# Reshaping a minibinder against a DUF6455 protein

An arginine stood out in the binding site of the DUF6455 domain-containing protein from *Labrenzia* sp. 011, offering both a long side chain to pack against and a charged tip to pair with. Around it lay helical surfaces and a loop, which together met a helical minibinder of 73 residues.

Target sequence: MERLNERAQLMGRMIETIGAMKQDRSSAQTDLALRSAAIRCIRCTHTETCRKWLEEHPEGAEKALPECPNASLFNSWIDD

Starting binder: NLKAFLQNGHSLRELFNYIMSEFKRVFSKLSRVVDRLRAQGASEAELEAAAREFAKRNPNVSVEEALAMLELL

Modelled complex:
């Protein structure tokens, strides 16, 4: 449970940090995208880089960490 | 149910929290199956087969999701 909680927290903090969490994107397509994103985050080998980057951006960022396997997806949510 | 949830126009935050809550619930169930099998000396191949069977019995989780969860266990 602890390791899943960590991955969920990292993923949620990434989305929050780029300002995408407030978007009105409740759809079946978004559900599938979030599930796919969770799988990529679980399998990610950049978790330490991700954690440090999030700590360095407490006020937010305009784009996701480039090493994040979900960067392309999450960045697409803030350009609309 | 997810369909009704989606039709209510919820934010990305609410959908994220909903999905992660479901993931945590499913992960807890899979963890118990895996812990039992490991105590019995199950191989990695047997654990993978068990995760695939688990996904067949749990409509809220895909095979790919169960296999990813297994990687954390």
């Amino acid at each position: 449970m602890e390791r899943l909680n960590e991955r969920a927290q990292l993923m949620g903090r990434m989305i929050e940090t780029i300002g995408a969490m407030k978007q009105d994107r409740s759809s079946a397509q978004t559900d599938l995208a979030l599930r796919s994103a969770a799988i990529r985050c679980i399998r990610c080998t950049h978790t330490e880089t991700c954690r440090k980057w999030l700590e360095e951006h407490p006020e937010g960022a305009e784009k996701a960490l480039p090493e994040c396997p979900n960067a392309s997806l999450f960045n697409s949510w803030i350009d609309d | 149910n997810l369909k009704a949830f989606l039709q209510n126009g919820h934010s990305l935050r609410e959908l994220f929290n909903y999905i992660m809550s479901e993931f945590k619930r499913v992960f807890s169930k899979l963890s118990r199956v895996v812990d039992r099998l490991r105590a019995q000396g199950a191989s990695e191949a047997e654990l993978e087969a068990a995760a695939r069977e688990f996904a067949k019995r749990n409509p809220n989780v895909s095979v790919e999701e169960a296999l990813a969860m297994l990687e954390l266990l």

That arginine, target Arg35, contacted binder Phe23 and Glu65. Every structure and outcome below came from computation, not from measurement. Each design was built on, and compared with, the best so far, called the incumbent. All swaps were in the binder.

## Design 1

The interaction made by Phe16→His/Phe23→Met/Glu71→Asp/Leu72→Val was predicted to be far weaker than the starting binder's. In helix 2, Phe16 had lain against target Met11, Gly12, Ile15, Met21 and Leu34, a nonpolar patch. Histidine reached only target Ala8 and Gly12, while Met23 kept its predecessor's partners. In helix 4, Asp71 lost the salt bridge to target Arg43, and Val72 fell short of target Leu4. Several losses probably added up.

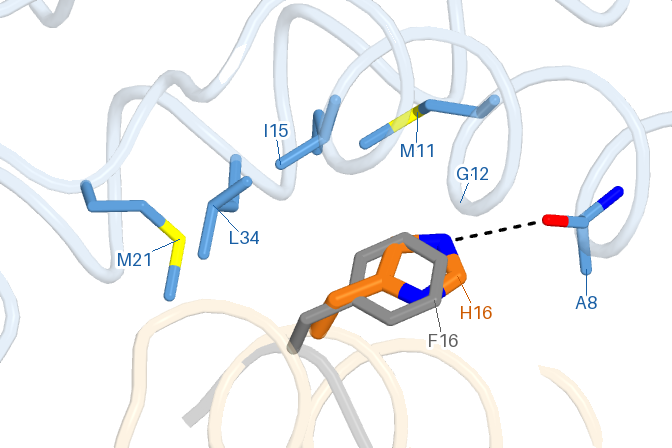
Phe16→His near target Ala8, Met11 and Met21, with the old side chain gray, the new one orange and target residues blue. Throughout, dashed lines are the polar contacts of just the one model drawn; the description keeps to bonds found in a majority of the models.

## Design 2

Against the target, Glu14→Asp was modelled as performing on par with the incumbent and was not kept. Neither acid made a lasting target contact from this helix 2 position, so shortening it presumably mattered little.

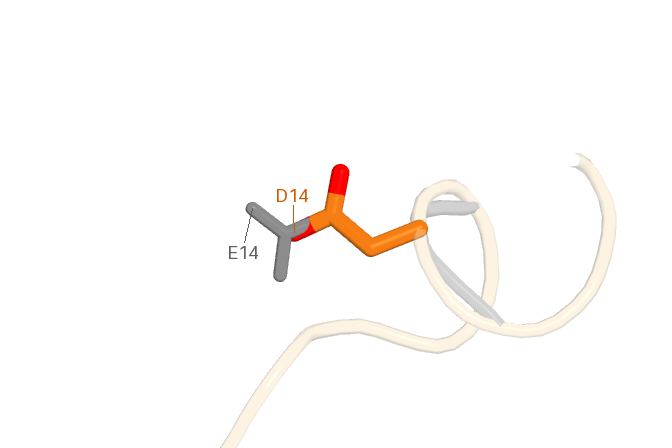
Glu14→Asp, with no target residue near enough to draw.

## Design 3

Under Phe16→His/Glu64→Asp, predicted binding was worse. Histidine retained only Met11 of the target's nonpolar patch. In helix 4, Glu64 had rested on target Ile39 and paired with Arg43, but the shorter aspartate merely grazed them. Either swap could have been responsible.

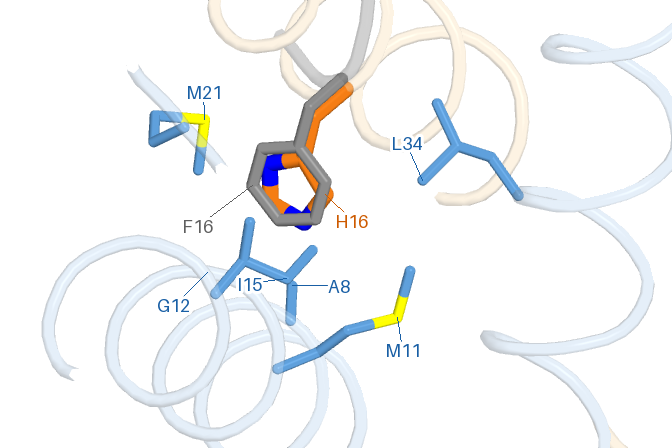
Phe16→His beside target Met11, Ile15 and Leu34.

## Design 4

Once Leu2→Ala/Glu71→Ser was in the sequence, computed affinity was higher, and this design became the incumbent. Ala2, in helix 1, gave up contact with target Asp31, and Ser71 gave up the salt bridge to target Arg43. Binder Glu64 lost its bridge too, although Phe23 newly reached target Ile42. These changes, mostly losses, did not explain the gain.

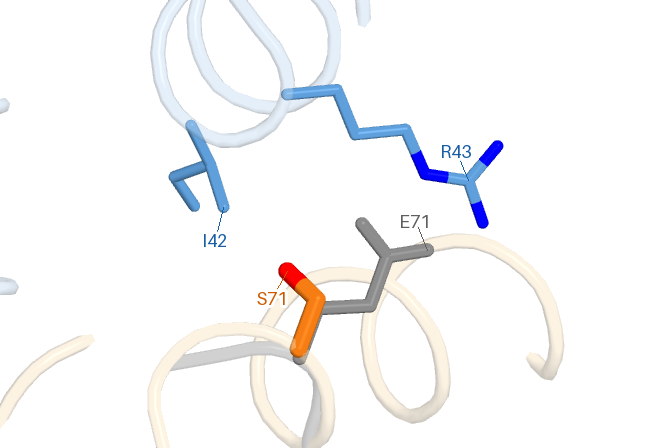
Glu71→Ser beside target Ile42 and Arg43.

## Design 5

The interaction made by Ala2→Leu/Ser28→Arg roughly kept the incumbent's predicted strength. Leucine recovered target Asp31, and Arg28, in helix 2, leaned on target Met1, which serine had only brushed. The added packing brought no evident benefit, and the incumbent stayed.

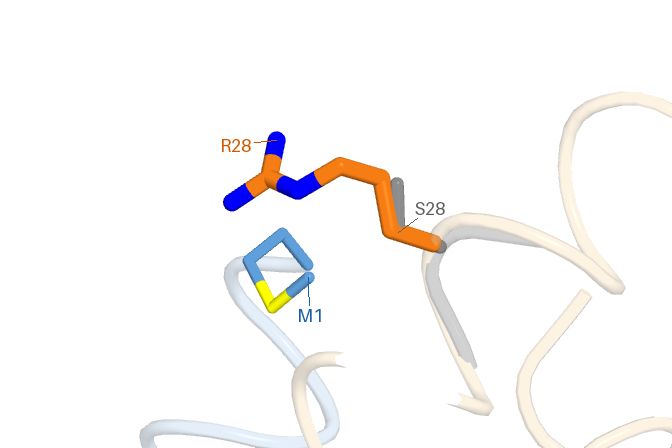
Ser28→Arg beside target Met1.

## Design 6

Against the target, Ala2→Leu/Gly9→His/Phe54→Val/Asn60→Asp was predicted to outperform the incumbent, and all four swaps were carried forward. In the loop after helix 1, His9 packed against and hydrogen-bonded to target Asp24, which glycine, lacking a side chain, had scarcely met. Asp60, in a later loop, made a backbone hydrogen bond to target Arg35, and Leu2 regained target Asp31. Position 54, in helix 3, had no stable target contact before or after. His9 was a plausible contributor but was not tested alone.

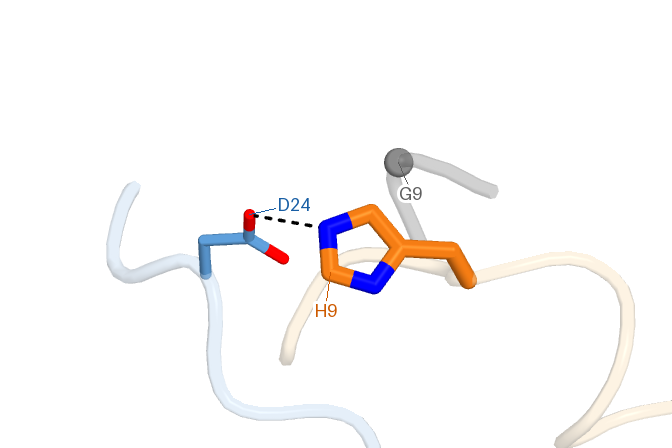
Gly9→His beside target Asp24.

## Design 7

Under Leu2→Phe/Leu12→Tyr/Glu22→Leu/Glu65→Gln, modelled binding was far worse. Leu12, at the start of helix 2, had nestled against target Leu34 and Trp77. The bulkier tyrosine moved to target Ile15 and Met21, and backbone hydrogen bonds to target Gln23 and Ser26 vanished, suggesting a disturbed fit along the loop. Leu22 and Gln65 also gave up salt bridges to target Arg35, and Phe2 left target Asp31.

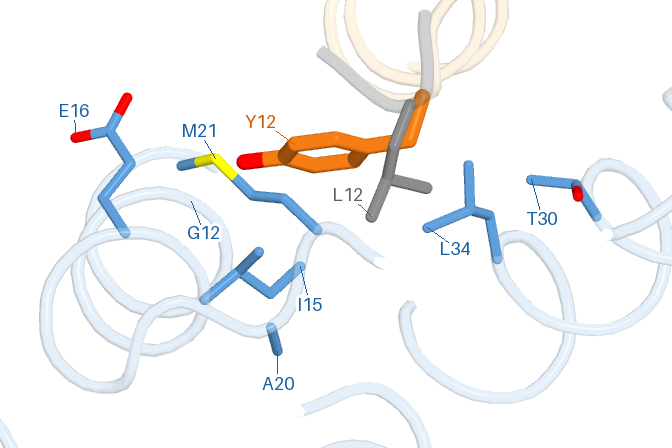
Leu12→Tyr among target Ile15, Met21 and Leu34.

## Design 8

With Ser11→Lys/Phe16→Tyr in the sequence, expected affinity was lower. The loop residue Lys11 found no steady partner. Tyr16 hydrogen-bonded to the backbone of target Ala8 but left Met21 and Leu34, and binder helix 1 lost some packing. Satisfying the new hydroxyl may have drawn the ring off its nonpolar seat.

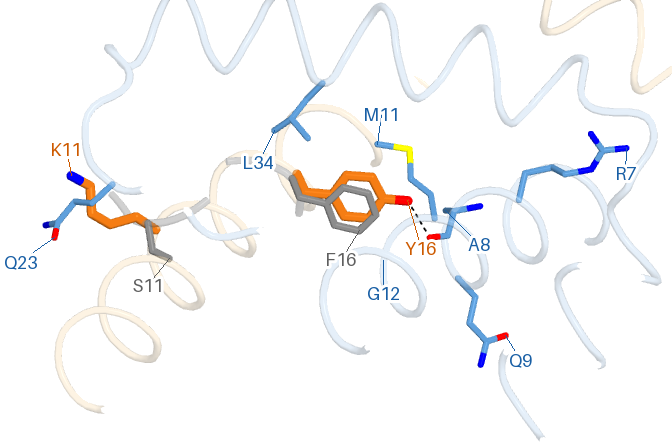
Phe16→Tyr and Ser11→Lys with target Ala8, Met11, Gly12 and Gln23.

## Design 9

The interaction made by Asp60→Asn was computed to be about as strong as the incumbent's, so Asp60 stayed. Both residues made the backbone hydrogen bond to target Arg35. This single reversal suggested that the charge at position 60 had contributed little to Design 6.

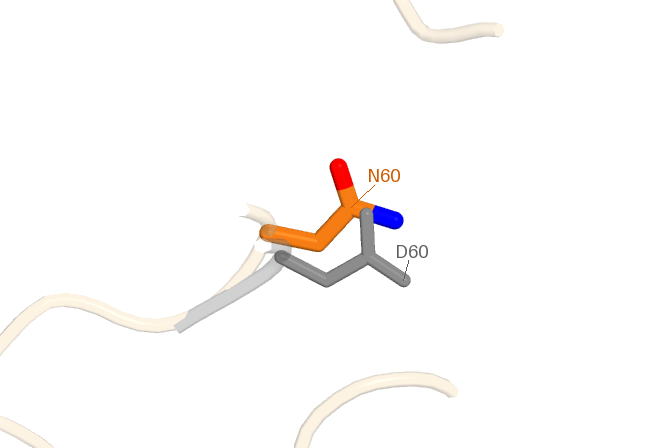
Asp60→Asn, with no target residue close enough to be shown.

## Design 10

Against the target, Ser28→Glu performed on par with the incumbent in the prediction and was set aside. Glutamate settled against target Met1, as arginine had. Neither charge brought an evident gain, implying that this contact was peripheral.

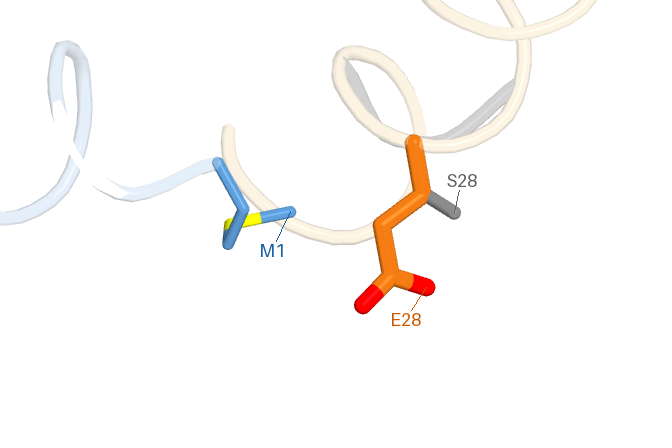
Ser28→Glu beside target Met1.

## Design 11

Under Phe23→Met/Leu72→Asp, predicted binding was far worse. Phe23 had spanned target Arg35, Ala38 and Ile42, whereas methionine held only Ala38. Asp72 formed a salt bridge with target Arg3 but lost leucine's backbone hydrogen bond to it and the packing against target Leu4 and Arg7. The new charge pair apparently could not repay the lost nonpolar contact.

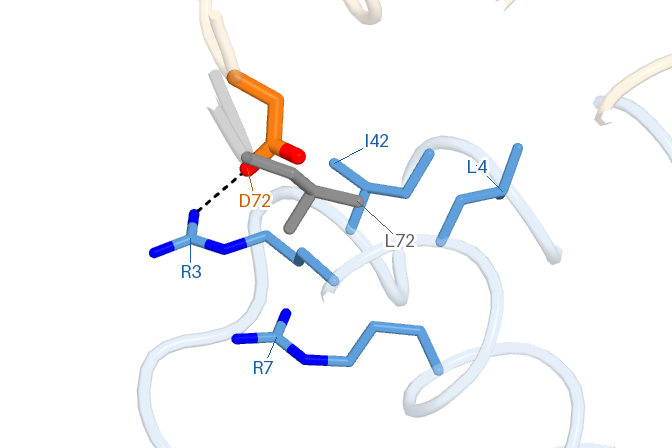
Leu72→Asp among target Arg3, Leu4, Arg7 and Ile42.

## Design 12

Once Phe16→Leu/Glu22→Asp was in place, computed affinity was essentially unchanged, and the incumbent remained. Asp22, in helix 2, preserved the salt bridge to target Arg35. Leu16 only skimmed the patch that phenylalanine had covered, which suggested that nonpolar character mattered more there than an aromatic ring.

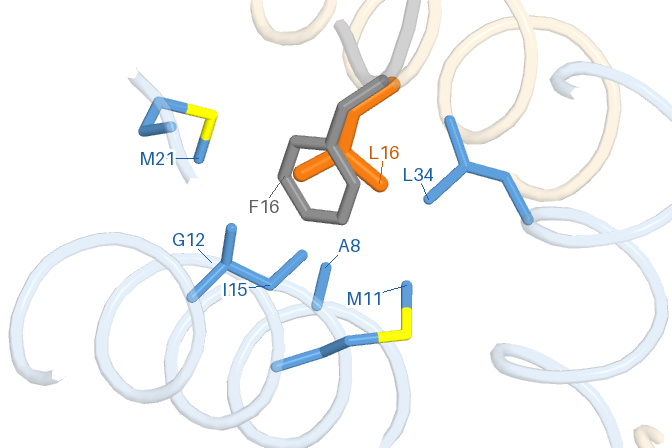
Phe16→Leu near target Met11, Gly12, Met21 and Leu34.

## Design 13

The interaction made by Arg13→Gln/Phe16→Lys/Ala68→Gln/Leu73→Ala lost predicted strength against the incumbent. Gln13, in helix 2, surrendered the salt bridge to target Glu16. Lys16 bonded to the backbone of target Ala8 but kept only Met11 of the patch, where a charge was probably unwelcome. Gln68, in helix 4, traded packing against target Ile42 for a hydrogen bond to Arg43, while the terminal residue remained marginal.

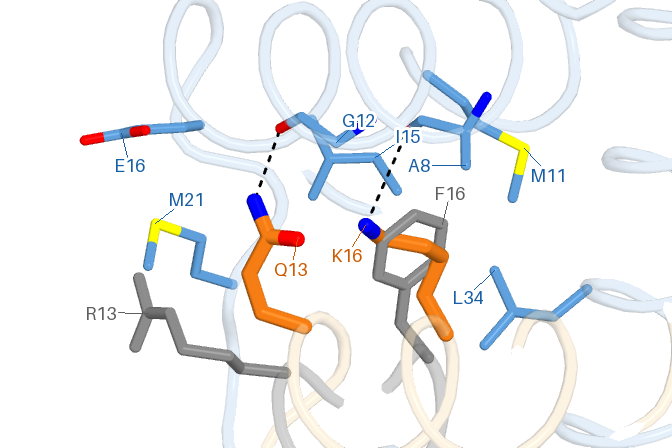
Phe16→Lys and Arg13→Gln with target Ala8, Met11, Gly12 and Glu16.

## Design 14

Against the target, Leu6→Tyr/Phe23→Ile/Lys24→Asn/Ser71→Tyr was modelled as performing worse than the incumbent. Tyr6, in helix 1, gained hydrogen bonds to target Ser26 and Asp31, but binder His10 lost its bonds to that serine. Ile23 abandoned target Arg35, Ala38 and Ile42 for Leu4, and Asn24 no longer bonded to target Asn5. These losses seemingly outweighed Tyr71's new packing against target Ile42 and Arg43.

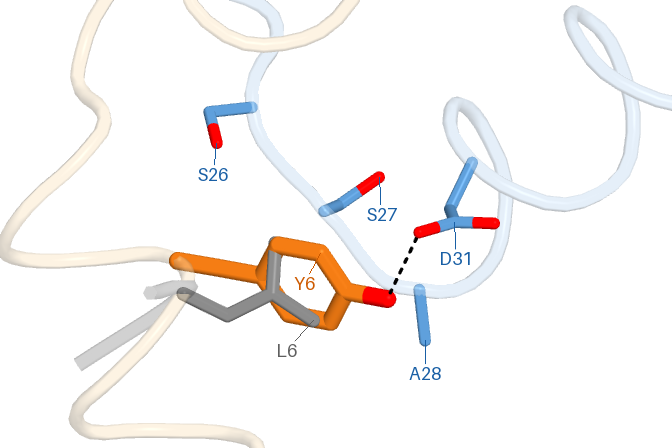
Leu6→Tyr beside target Ser26, Ser27, Ala28 and Asp31.

## Design 15

Under Lys24→Gln, predicted binding was better, making this the incumbent. From helix 2, glutamine kept the contact with target Leu4 and the hydrogen bond to Asn5 while releasing Met1. Binder Phe27 shifted from target Met1 to Glu2. Glutamine may have suited this arginine-rich target by shedding a positive charge while retaining the reach that asparagine lacked.

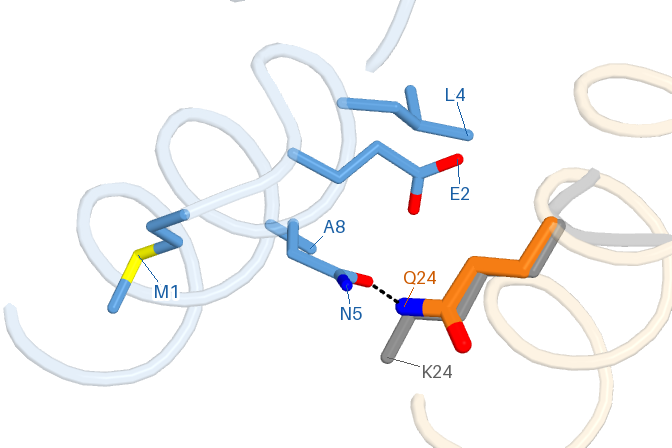
Lys24→Gln near target Met1, Leu4 and Asn5.

## Design 16

Once Glu22→Gln/Ala66→Val was in the sequence, expected affinity was higher, and both swaps were kept. Gln22 replaced the salt bridge to target Arg35 with a hydrogen bond, while position 66, in helix 4, still had no lasting target contact. Binder His10 and Arg13 gained backbone hydrogen bonds to target Arg25 and Met21, respectively. Better seating along that loop might explain the gain, but neither swap could be credited alone.

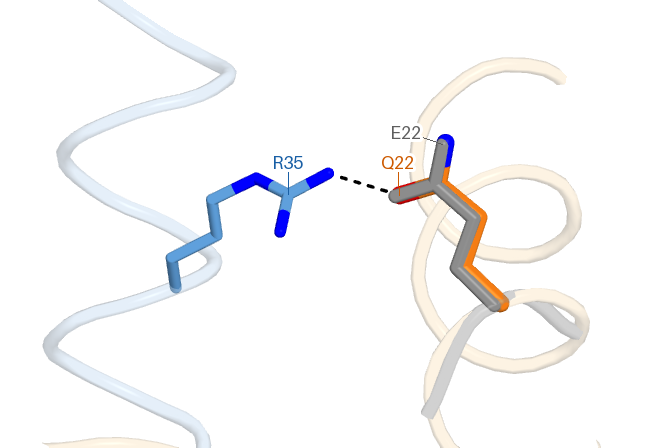
Glu22→Gln beside target Arg35.

## What the predictions favored

Design 16 was the best overall, with predicted binding far better than at the start. It carried Gly9→His/Glu22→Gln/Lys24→Gln/Phe54→Val/Asn60→Asp/Ala66→Val/Glu71→Ser.

Final binder: NLKAFLQNHHSLRELFNYIMSQFQRVFSKLSRVVDRLRAQGASEAELEAAAREVAKRNPDVSVEEVLAMLSLL

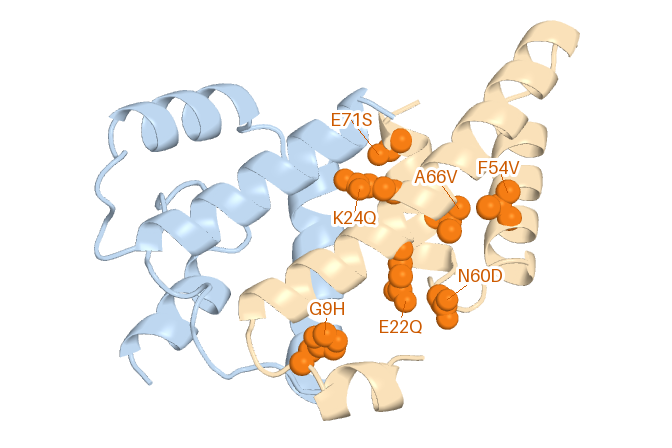
The final complex, with the target pale blue, the binder pale orange and side chains that differ from the start as orange spheres.

The predictions favored nonpolar binder anchors: Leu12 against target Leu34 and Trp77, phenylalanine or leucine at 16 over the target's Met11 patch, Phe23 against target Arg35 and Ala38, and Leu72 between target Leu4 and Ile42.

Around these, the favored binder paired Arg13 with target Glu16 and Glu65 with target Arg35, and held the target loop through backbone hydrogen bonds from His9, His10, Leu12 and Arg13. Neutral glutamines suited binder positions 22 and 24, although only Gln24 was shown to help by itself.

The predictions disfavored designs that put polar or charged groups at binder position 16, enlarged Leu12, replaced Phe23 or shortened Leu72, though each of these came with other swaps. New hydrogen bonds and salt bridges did not rescue those designs.